# Designing a minibinder for a CinA family protein

The target is a CinA family protein from Adhaeribacter, possibly a single domain of it.

Target sequence: MNTSDITRIVRKLQTSKLTVAFAESATAGMLASEIVKAKGTGTTFLGSIVTYNESVKQTLLGVKKKTLELYTAESQQVTNEMVMGLHKLLNADFSIAVTGLAETGASETDNKPVGTVFFSMFYKDKIEEFREVFEGTSENVRKQATEFIFTKMEEIYDRHF

Starting minibinder: MDRDRDGDREREYRRDLEDYEYAQRQLKWVVEDIAEMIERAKKYRRKHGPNDPEFNAHFLEVLAQDIAKHFSTLRKIEELKERIRRHRQ

Co-folded model of the target and the binder:
Amino acid sequence: MNTSDITRIVRKLQTSKLTVAFAESATAGMLASEIVKAKGTGTTFLGSIVTYNESVKQTLLGVKKKTLELYTAESQQVTNEMVMGLHKLLNADFSIAVTGLAETGASETDNKPVGTVFFSMFYKDKIEEFREVFEGTSENVRKQATEFIFTKMEEIYDRHF
Amino acid sequence: MDRDRDGDREREYRRDLEDYEYAQRQLKWVVEDIAEMIERAKKYRRKHGPNDPEFNAHFLEVLAQDIAKHFSTLRKIEELKERIRRHRQ
């Protein structure tokens, strides 16, 4: 994991006095683990909520059961509900939710293969949606998703500053 | 000639090309999402019966959201096509 990219975005957030929080599923706490490697996280990183199981997504983030039934847990629609629930709980300037298929045995299909990851990034009352298919082992998928988040967060930041 | 300005135009063009390709994928994904969600709704109704007002209301809500995303993505594609054409002129 390239810590210089993480340090750069954390420094930008610190300079602008902006906060960030995560709602994780497939990344299983990796976003939190990686961001704290950067200096200056004490004033920028609020925390991460790991809602790995569907019931925890409902209980902690208010994801609707019927949305889970209609789209599965690994979907843009569920990820959007996760990010809005996260924002309601923590009120960070950047709220970021991630779900995805790091390994087999979930909701994969031909159109949603293993390696598919969904992102919802909430900033200034707007959600930006992203969907990618990453290659490799489950660990490689989680690492790439983590790197993608920090890259996109910086792109969103640079658009506004 | 202002090199910073020429460089900015070239970066914007490359971004527009990337955004165009991504929007085309988004269009495919939203159609696939709708098709799969409709099949899950049929399965739900076969199992629990067709007269569940809360389920039907939520189904219509999320379907409307996906249809709106479909048309907004089409508009984005047309805007990007025009920006790309202007750059090539």

Every structure and every effect on binding here is a computed prediction, and none has been measured.

## R15N + R40E

In the binder's first helix, Arg15 sits near the target's like-charged Arg159, and Arg40 rests against its Leu70. What does R15N + R40E do to predicted binding?

It impairs it. Asn15 has no lasting target contact, and Glu40 still meets Leu70. Removing a repulsion ought to help, so the cost may lie in placing an acid near the target's Glu69.

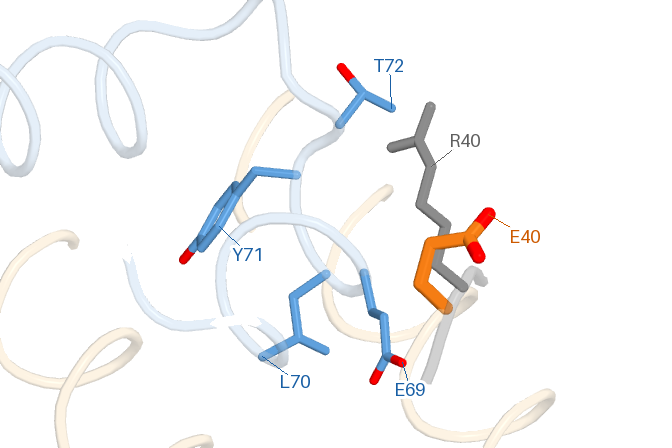
R40E beside target Glu69, Leu70, Tyr71 and Thr72, with the old side chain gray, the new one orange and the target blue. Each close-up shows one of several predicted models, with close polar atoms joined by dashes; the text follows the consensus of the predictions, so the two can differ.

## R25K + A41G + F59R

Binder Arg25 has no lasting target contact, while Ala41 and the second helix's Phe59 graze target Leu70. Does this variant bind more weakly?

Yes, it is predicted to. Lys25 and Gly41 add no contacts, although Arg59 leans on Leu70. Perhaps glycine loosens the helix, or arginine's charge suits leucine poorly.

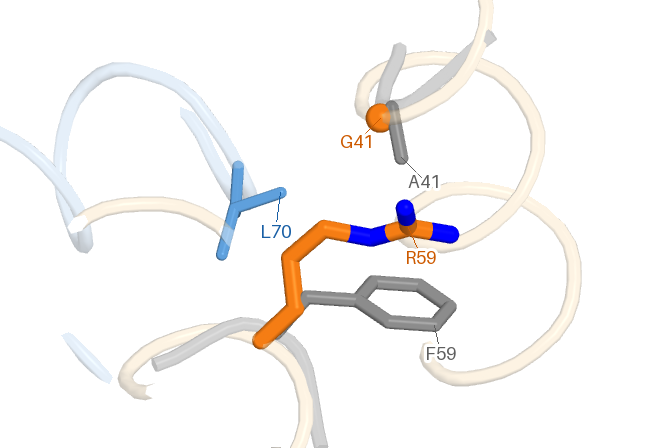
F59R and A41G with target Leu70.

## Y22A + Y44F + F55L

Binder Tyr22 hydrogen-bonds to the backbone of target Arg131, Tyr44 brushes Glu69, and Phe55 lies against Lys66 and Leu70. What happens to affinity?

Predicted affinity falls steeply. Phe44 settles against target Glu69 and Leu55 keeps its partners, but Ala22 loses touch, and binder Asp33 drops its bond to target Gln77. Losing Tyr22's hold on the target's strand is a plausible cause.

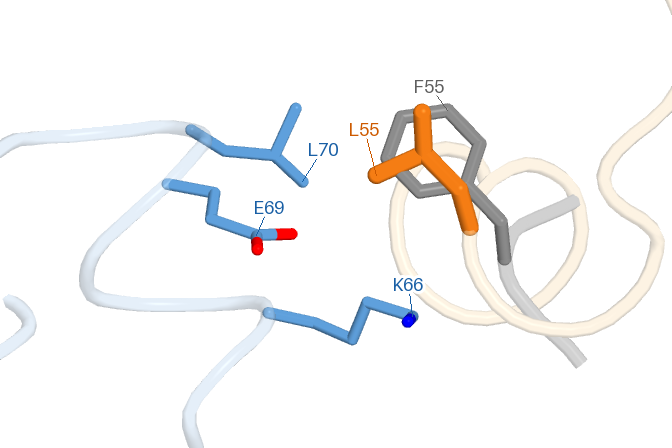
F55L with target Lys66, Glu69 and Leu70.

## E32Q + V62M

Binder Glu32 touches target Asn111, and Val62, in the second helix, touches Tyr71. How does binding respond?

It is predicted to improve, making this variant the running best. Gln32 keeps the Asn111 contact without a charge, Met62 reaches both Tyr71 and Gln77, and binder Tyr44 settles against target Glu69. The longer, flexible methionine probably fills space that valine leaves open, though either mutation could be responsible.

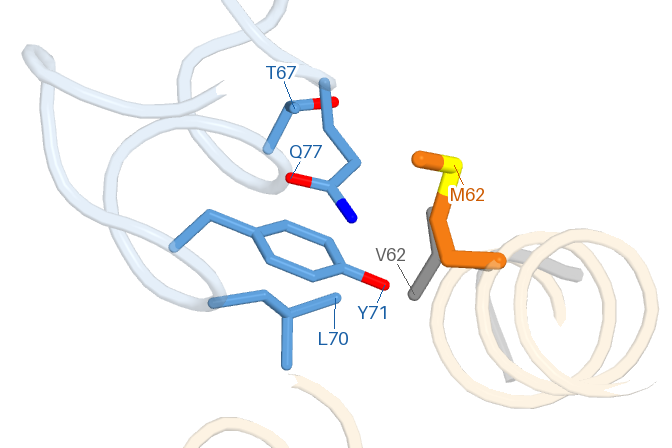
V62M with target Thr67, Leu70, Tyr71 and Gln77.

## E36A + M37W + M62E

Binder Glu36 skims target Thr109, Met37 covers Leu70 and Tyr71, and Met62 spans Tyr71 and Gln77. Is this variant weaker than the running best?

Yes, much weaker in the prediction, and the binder shifts position. Ala36 loses contact, Trp37 keeps only Tyr71, and Glu62 touches Tyr71 while hydrogen-bonding to Gln77. Added bulk and charge may both disturb this largely nonpolar patch.

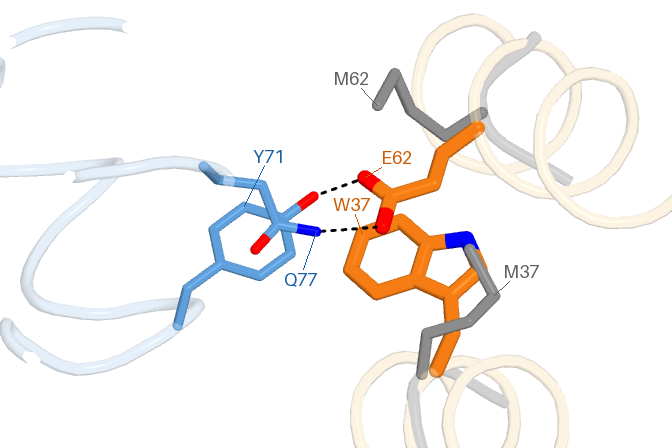
M62E and M37W with target Tyr71 and Gln77, the old binder overlaid on the new pose.

## E36Y + R40V + Y44H

Along the binder's first helix, Glu36 grazes target Thr109, Arg40 meets Leu70, and Tyr44 meets Glu69. Where does affinity go?

Predicted affinity holds about steady, so the running best stands. Tyr36 spreads over target Leu70, Tyr71 and Thr72, Val40 keeps Leu70, and His44 disengages. Gains and losses may cancel, or these positions may simply be tolerant.

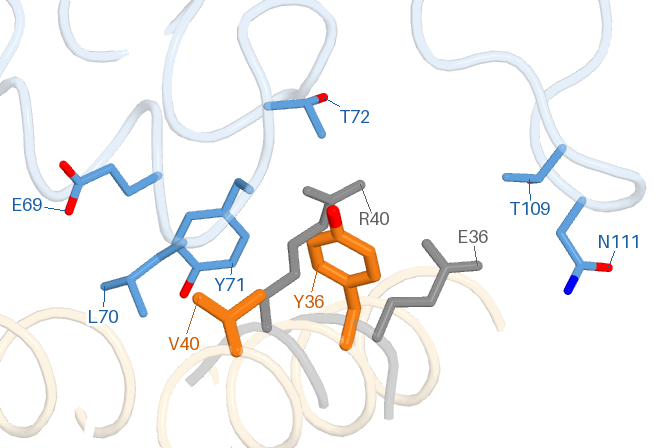
R40V and E36Y with target Glu69, Leu70, Tyr71, Thr72, Thr109 and Asn111.

## D33Y + F55H + M62G

Binder Asp33 now only brushes target Gln77 and Arg131, while Phe55 sits on Lys66 and Leu70, and Met62 on Tyr71 and Gln77. What is the effect on binding?

Predicted binding suffers badly. Tyr33 reaches target Gln76 and Gln77, but His55 loses contact, and Gly62 offers only a backbone hydrogen bond to Tyr71. The binder's His58 and Asp66 also lose bonds to target Thr67 and Gln77, respectively. Stripping nonpolar surface likely unseats the second helix.

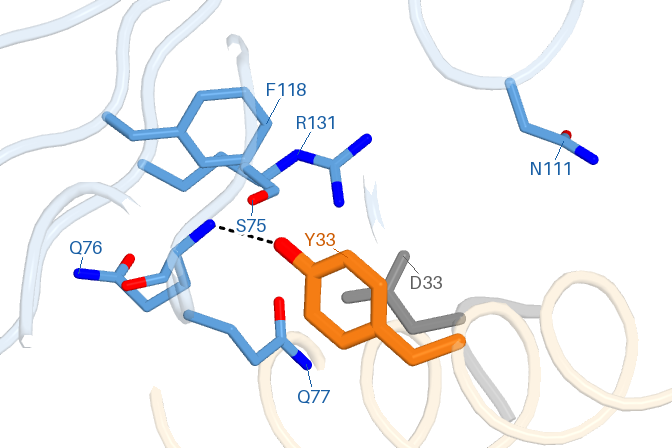
D33Y with target Gln76, Gln77, Asn111 and Arg131 among its neighbors.

## Q32I + M37E + R40L

Binder Gln32 touches target Asn111, Met37 touches Leu70 and Tyr71, and Arg40 touches Leu70. Would these mutations weaken binding?

Yes, greatly, by prediction. Ile32 and Leu40 keep their partners. Glu37 gives up Leu70 and hydrogen-bonds to Tyr71, while binder Asp66 loses its own bond to that tyrosine. An acid is probably a poor substitute for methionine's nonpolar cover.

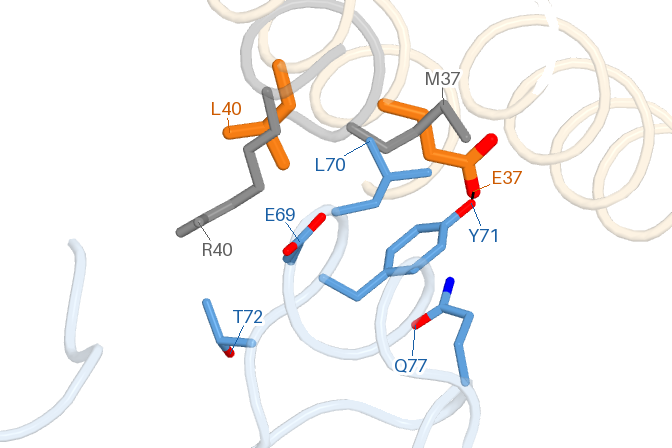
M37E and R40L with target Glu69, Leu70, Tyr71, Thr72 and Gln77.

## Y22H + D33T + F55H

Binder Tyr22 bonds to target Arg131's backbone, Asp33 lightly meets Gln77 and Arg131, and Phe55 covers Lys66 and Leu70. What becomes of affinity?

Predicted affinity falls. Thr33 gains contact with target Tyr71, but His22 only skims Arg131 and Glu132, and His55 only skims Lys66 and Leu70. Histidine seems too small or polar to replace these larger rings.

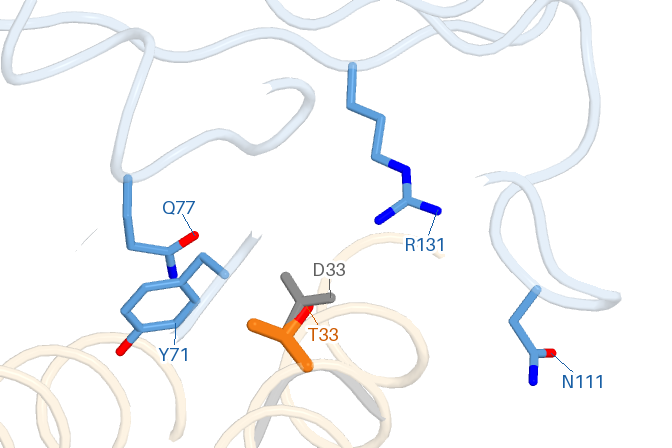
D33T with target Tyr71, Gln77, Asn111 and Arg131.

## W29L + Q32M + K69R

Binder Trp29 lies against target Arg131, Gln32 meets Asn111, and Lys69 forms a salt bridge with Glu129. Does binding change?

The prediction shows little effect, and the running best stays. Leu29, Met32 and Arg69 all keep the same partners. Leucine presumably still supplies a nonpolar surface, and arginine the positive charge.

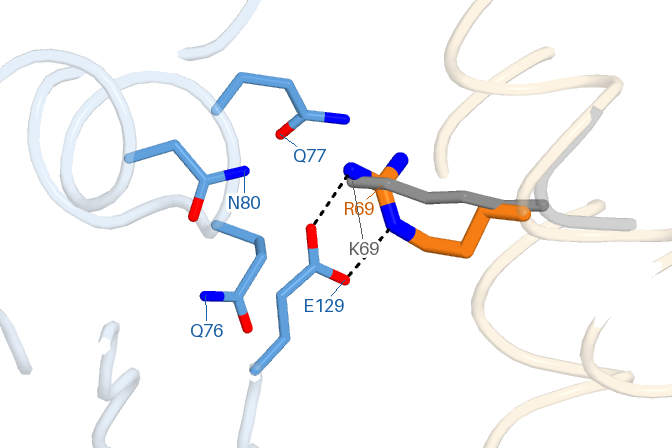
K69R with target Gln76, Gln77, Asn80 and Glu129.

## Y22H + E54P

Binder Tyr22 holds target Arg131's backbone, and Glu54 grazes Lys66. Is the resulting binder weaker?

Yes, far weaker, as modelled. His22 bonds instead to target Glu129's backbone and touches Phe130. Pro54 still grazes Lys66, but the binder's neighboring Phe55 loses that residue. The relocated bond may be a poor replacement, or proline may distort the second helix.

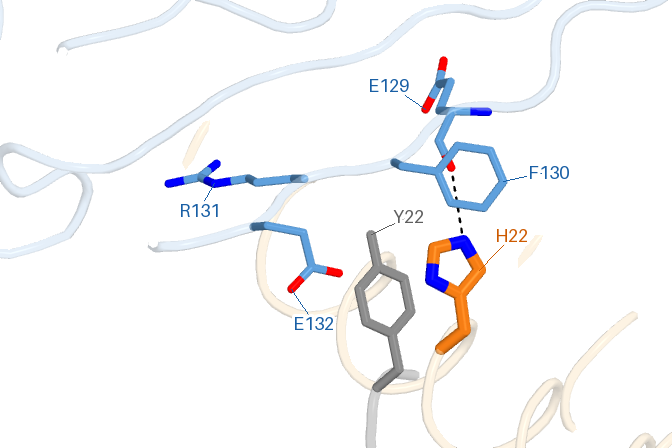
Y22H with target Glu129, Phe130, Arg131 and Glu132.

## W29Q + R40M + H58N

Binder Trp29 rests on target Arg131 and Arg40 on Leu70, while His58 touches Lys64 and Lys66 and hydrogen-bonds to Thr67. How does affinity fare?

Predicted affinity drops sharply, and the pose moves. Gln29 keeps Arg131, Met40 switches to Thr72, and Asn58 retains only Lys66. Binder Tyr22 also loses its bond to target Arg131. Asparagine may be too short to do histidine's job, though the other mutations could contribute.

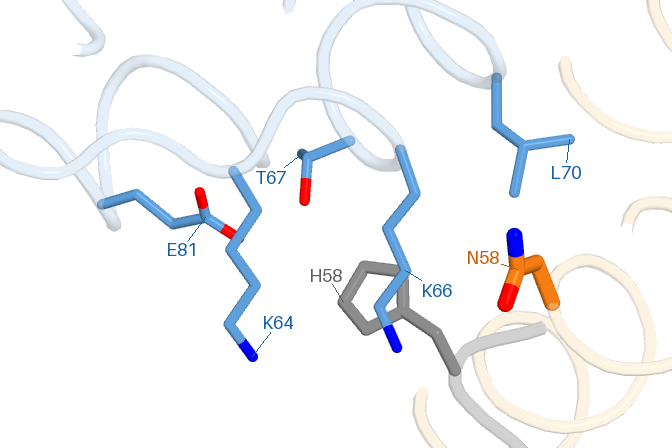
H58N with target Lys64, Lys66, Thr67, Leu70 and Glu81.

## R40M + M62H

Binder Arg40 contacts target Leu70, and Met62 contacts Tyr71 and Gln77. What does this pair do to binding?

It impairs predicted binding. Met40 keeps Leu70, but His62 misses Gln77, and binder Asp66 no longer nestles against target Tyr71. A rigid, polar ring probably fits here less well than methionine.

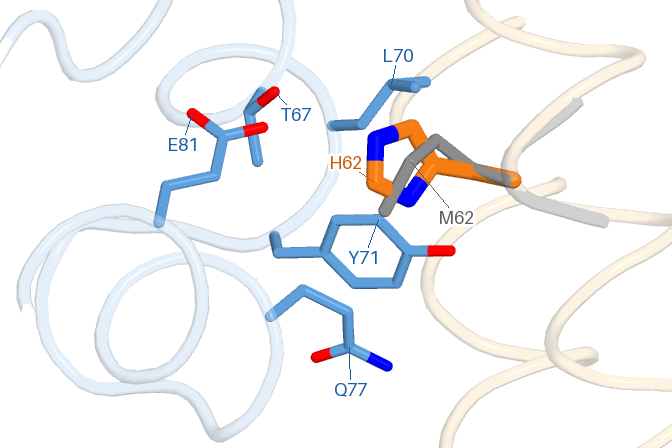
M62H with target Thr67, Leu70, Tyr71, Gln77 and Glu81.

## E36V + H58L

Binder Glu36 brushes target Thr109, and His58 meets Lys64 and Lys66 while bonding to Thr67. Do these nonpolar replacements make a weaker binder?

Yes, the predicted loss is large. Val36 has no lasting contact, and Leu58 keeps only Lys66. Since position 36 accepted tyrosine in another variant and normally contributes little contact, suspicion falls on position 58: leucine, like asparagine, loses both Lys64 and the Thr67 bond.

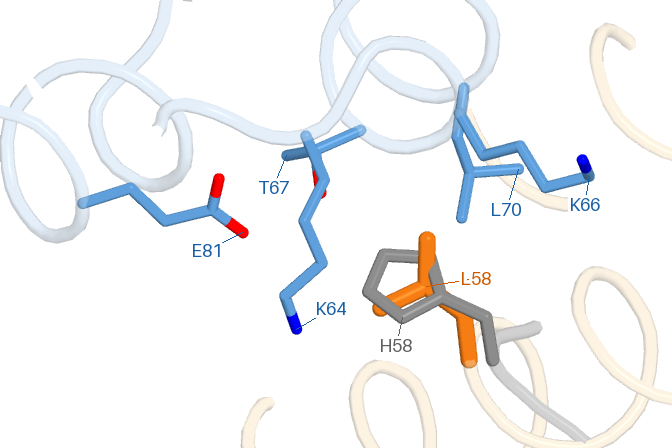
H58L with target Lys64, Lys66, Thr67, Leu70 and Glu81.

## Q26M + A35P + P53E

Binder Gln26 and Ala35, in the first helix, and Pro53, in the second, have no lasting target contacts. What happens to affinity when they change?

Predicted affinity rises, and this variant becomes the running best. Met26 just grazes target Arg131, while Pro35 and Glu53 stay clear. Elsewhere, binder Arg25 forms a salt bridge with target Glu132, and Asp33 and the backbone of Trp29 hydrogen-bond to target Asn111. The mutated residues' own contacts explain little. Moving a proline may subtly reshape the helices.

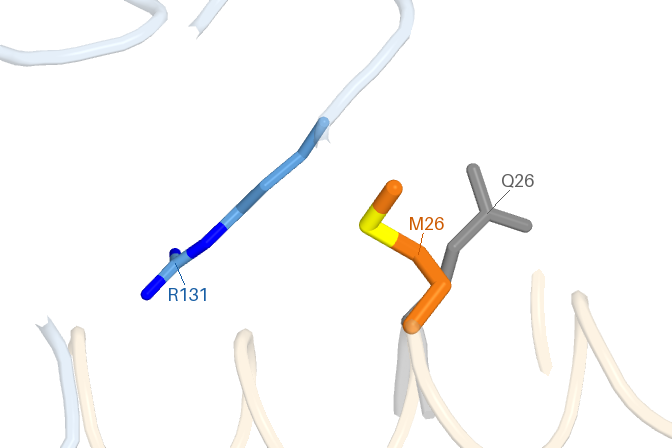
Q26M with target Arg131.

## What the predictions favor

The best design overall carries E32Q + V62M and Q26M + A35P + P53E. It is predicted to bind far better than the starting design, with a confidently modelled interface.

Final sequence: MDRDRDGDREREYRRDLEDYEYAQRMLKWVVQDIPEMIERAKKYRRKHGPNDEEFNAHFLEMLAQDIAKHFSTLRKIEELKERIRRHRQ

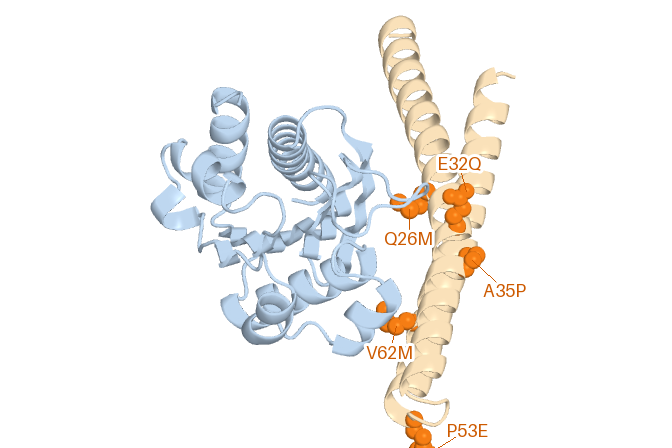
The final complex, with the target pale blue, the binder pale orange and side chains that differ from the start as orange spheres.

Because mutations came in groups, each position's preference is an inference. The predictions favor nonpolar cover for the target's helical Leu70 and Tyr71, supplied by binder Met37, Phe55, Phe59 and Met62. Polar bonds surround that patch, from binder His58 to target Thr67 and from binder Asp66 to target Tyr71 and Gln77.

Along the target's strand, they favor binder Tyr22 bonding to Arg131's backbone, a nonpolar residue at 29 against Arg131's side chain, and positive charges at 25 and 69 facing Glu132 and Glu129. Binder Gln32 and Asp33 engage the target's Asn111 loop.

Binder positions 32, 36, 40 and 44 can accept some substitutions. The predictions argue against replacing Tyr22, Phe55 or His58, placing acids at 37, 40 or 62, crowding 37 with tryptophan, or trading Met62 for glycine or histidine.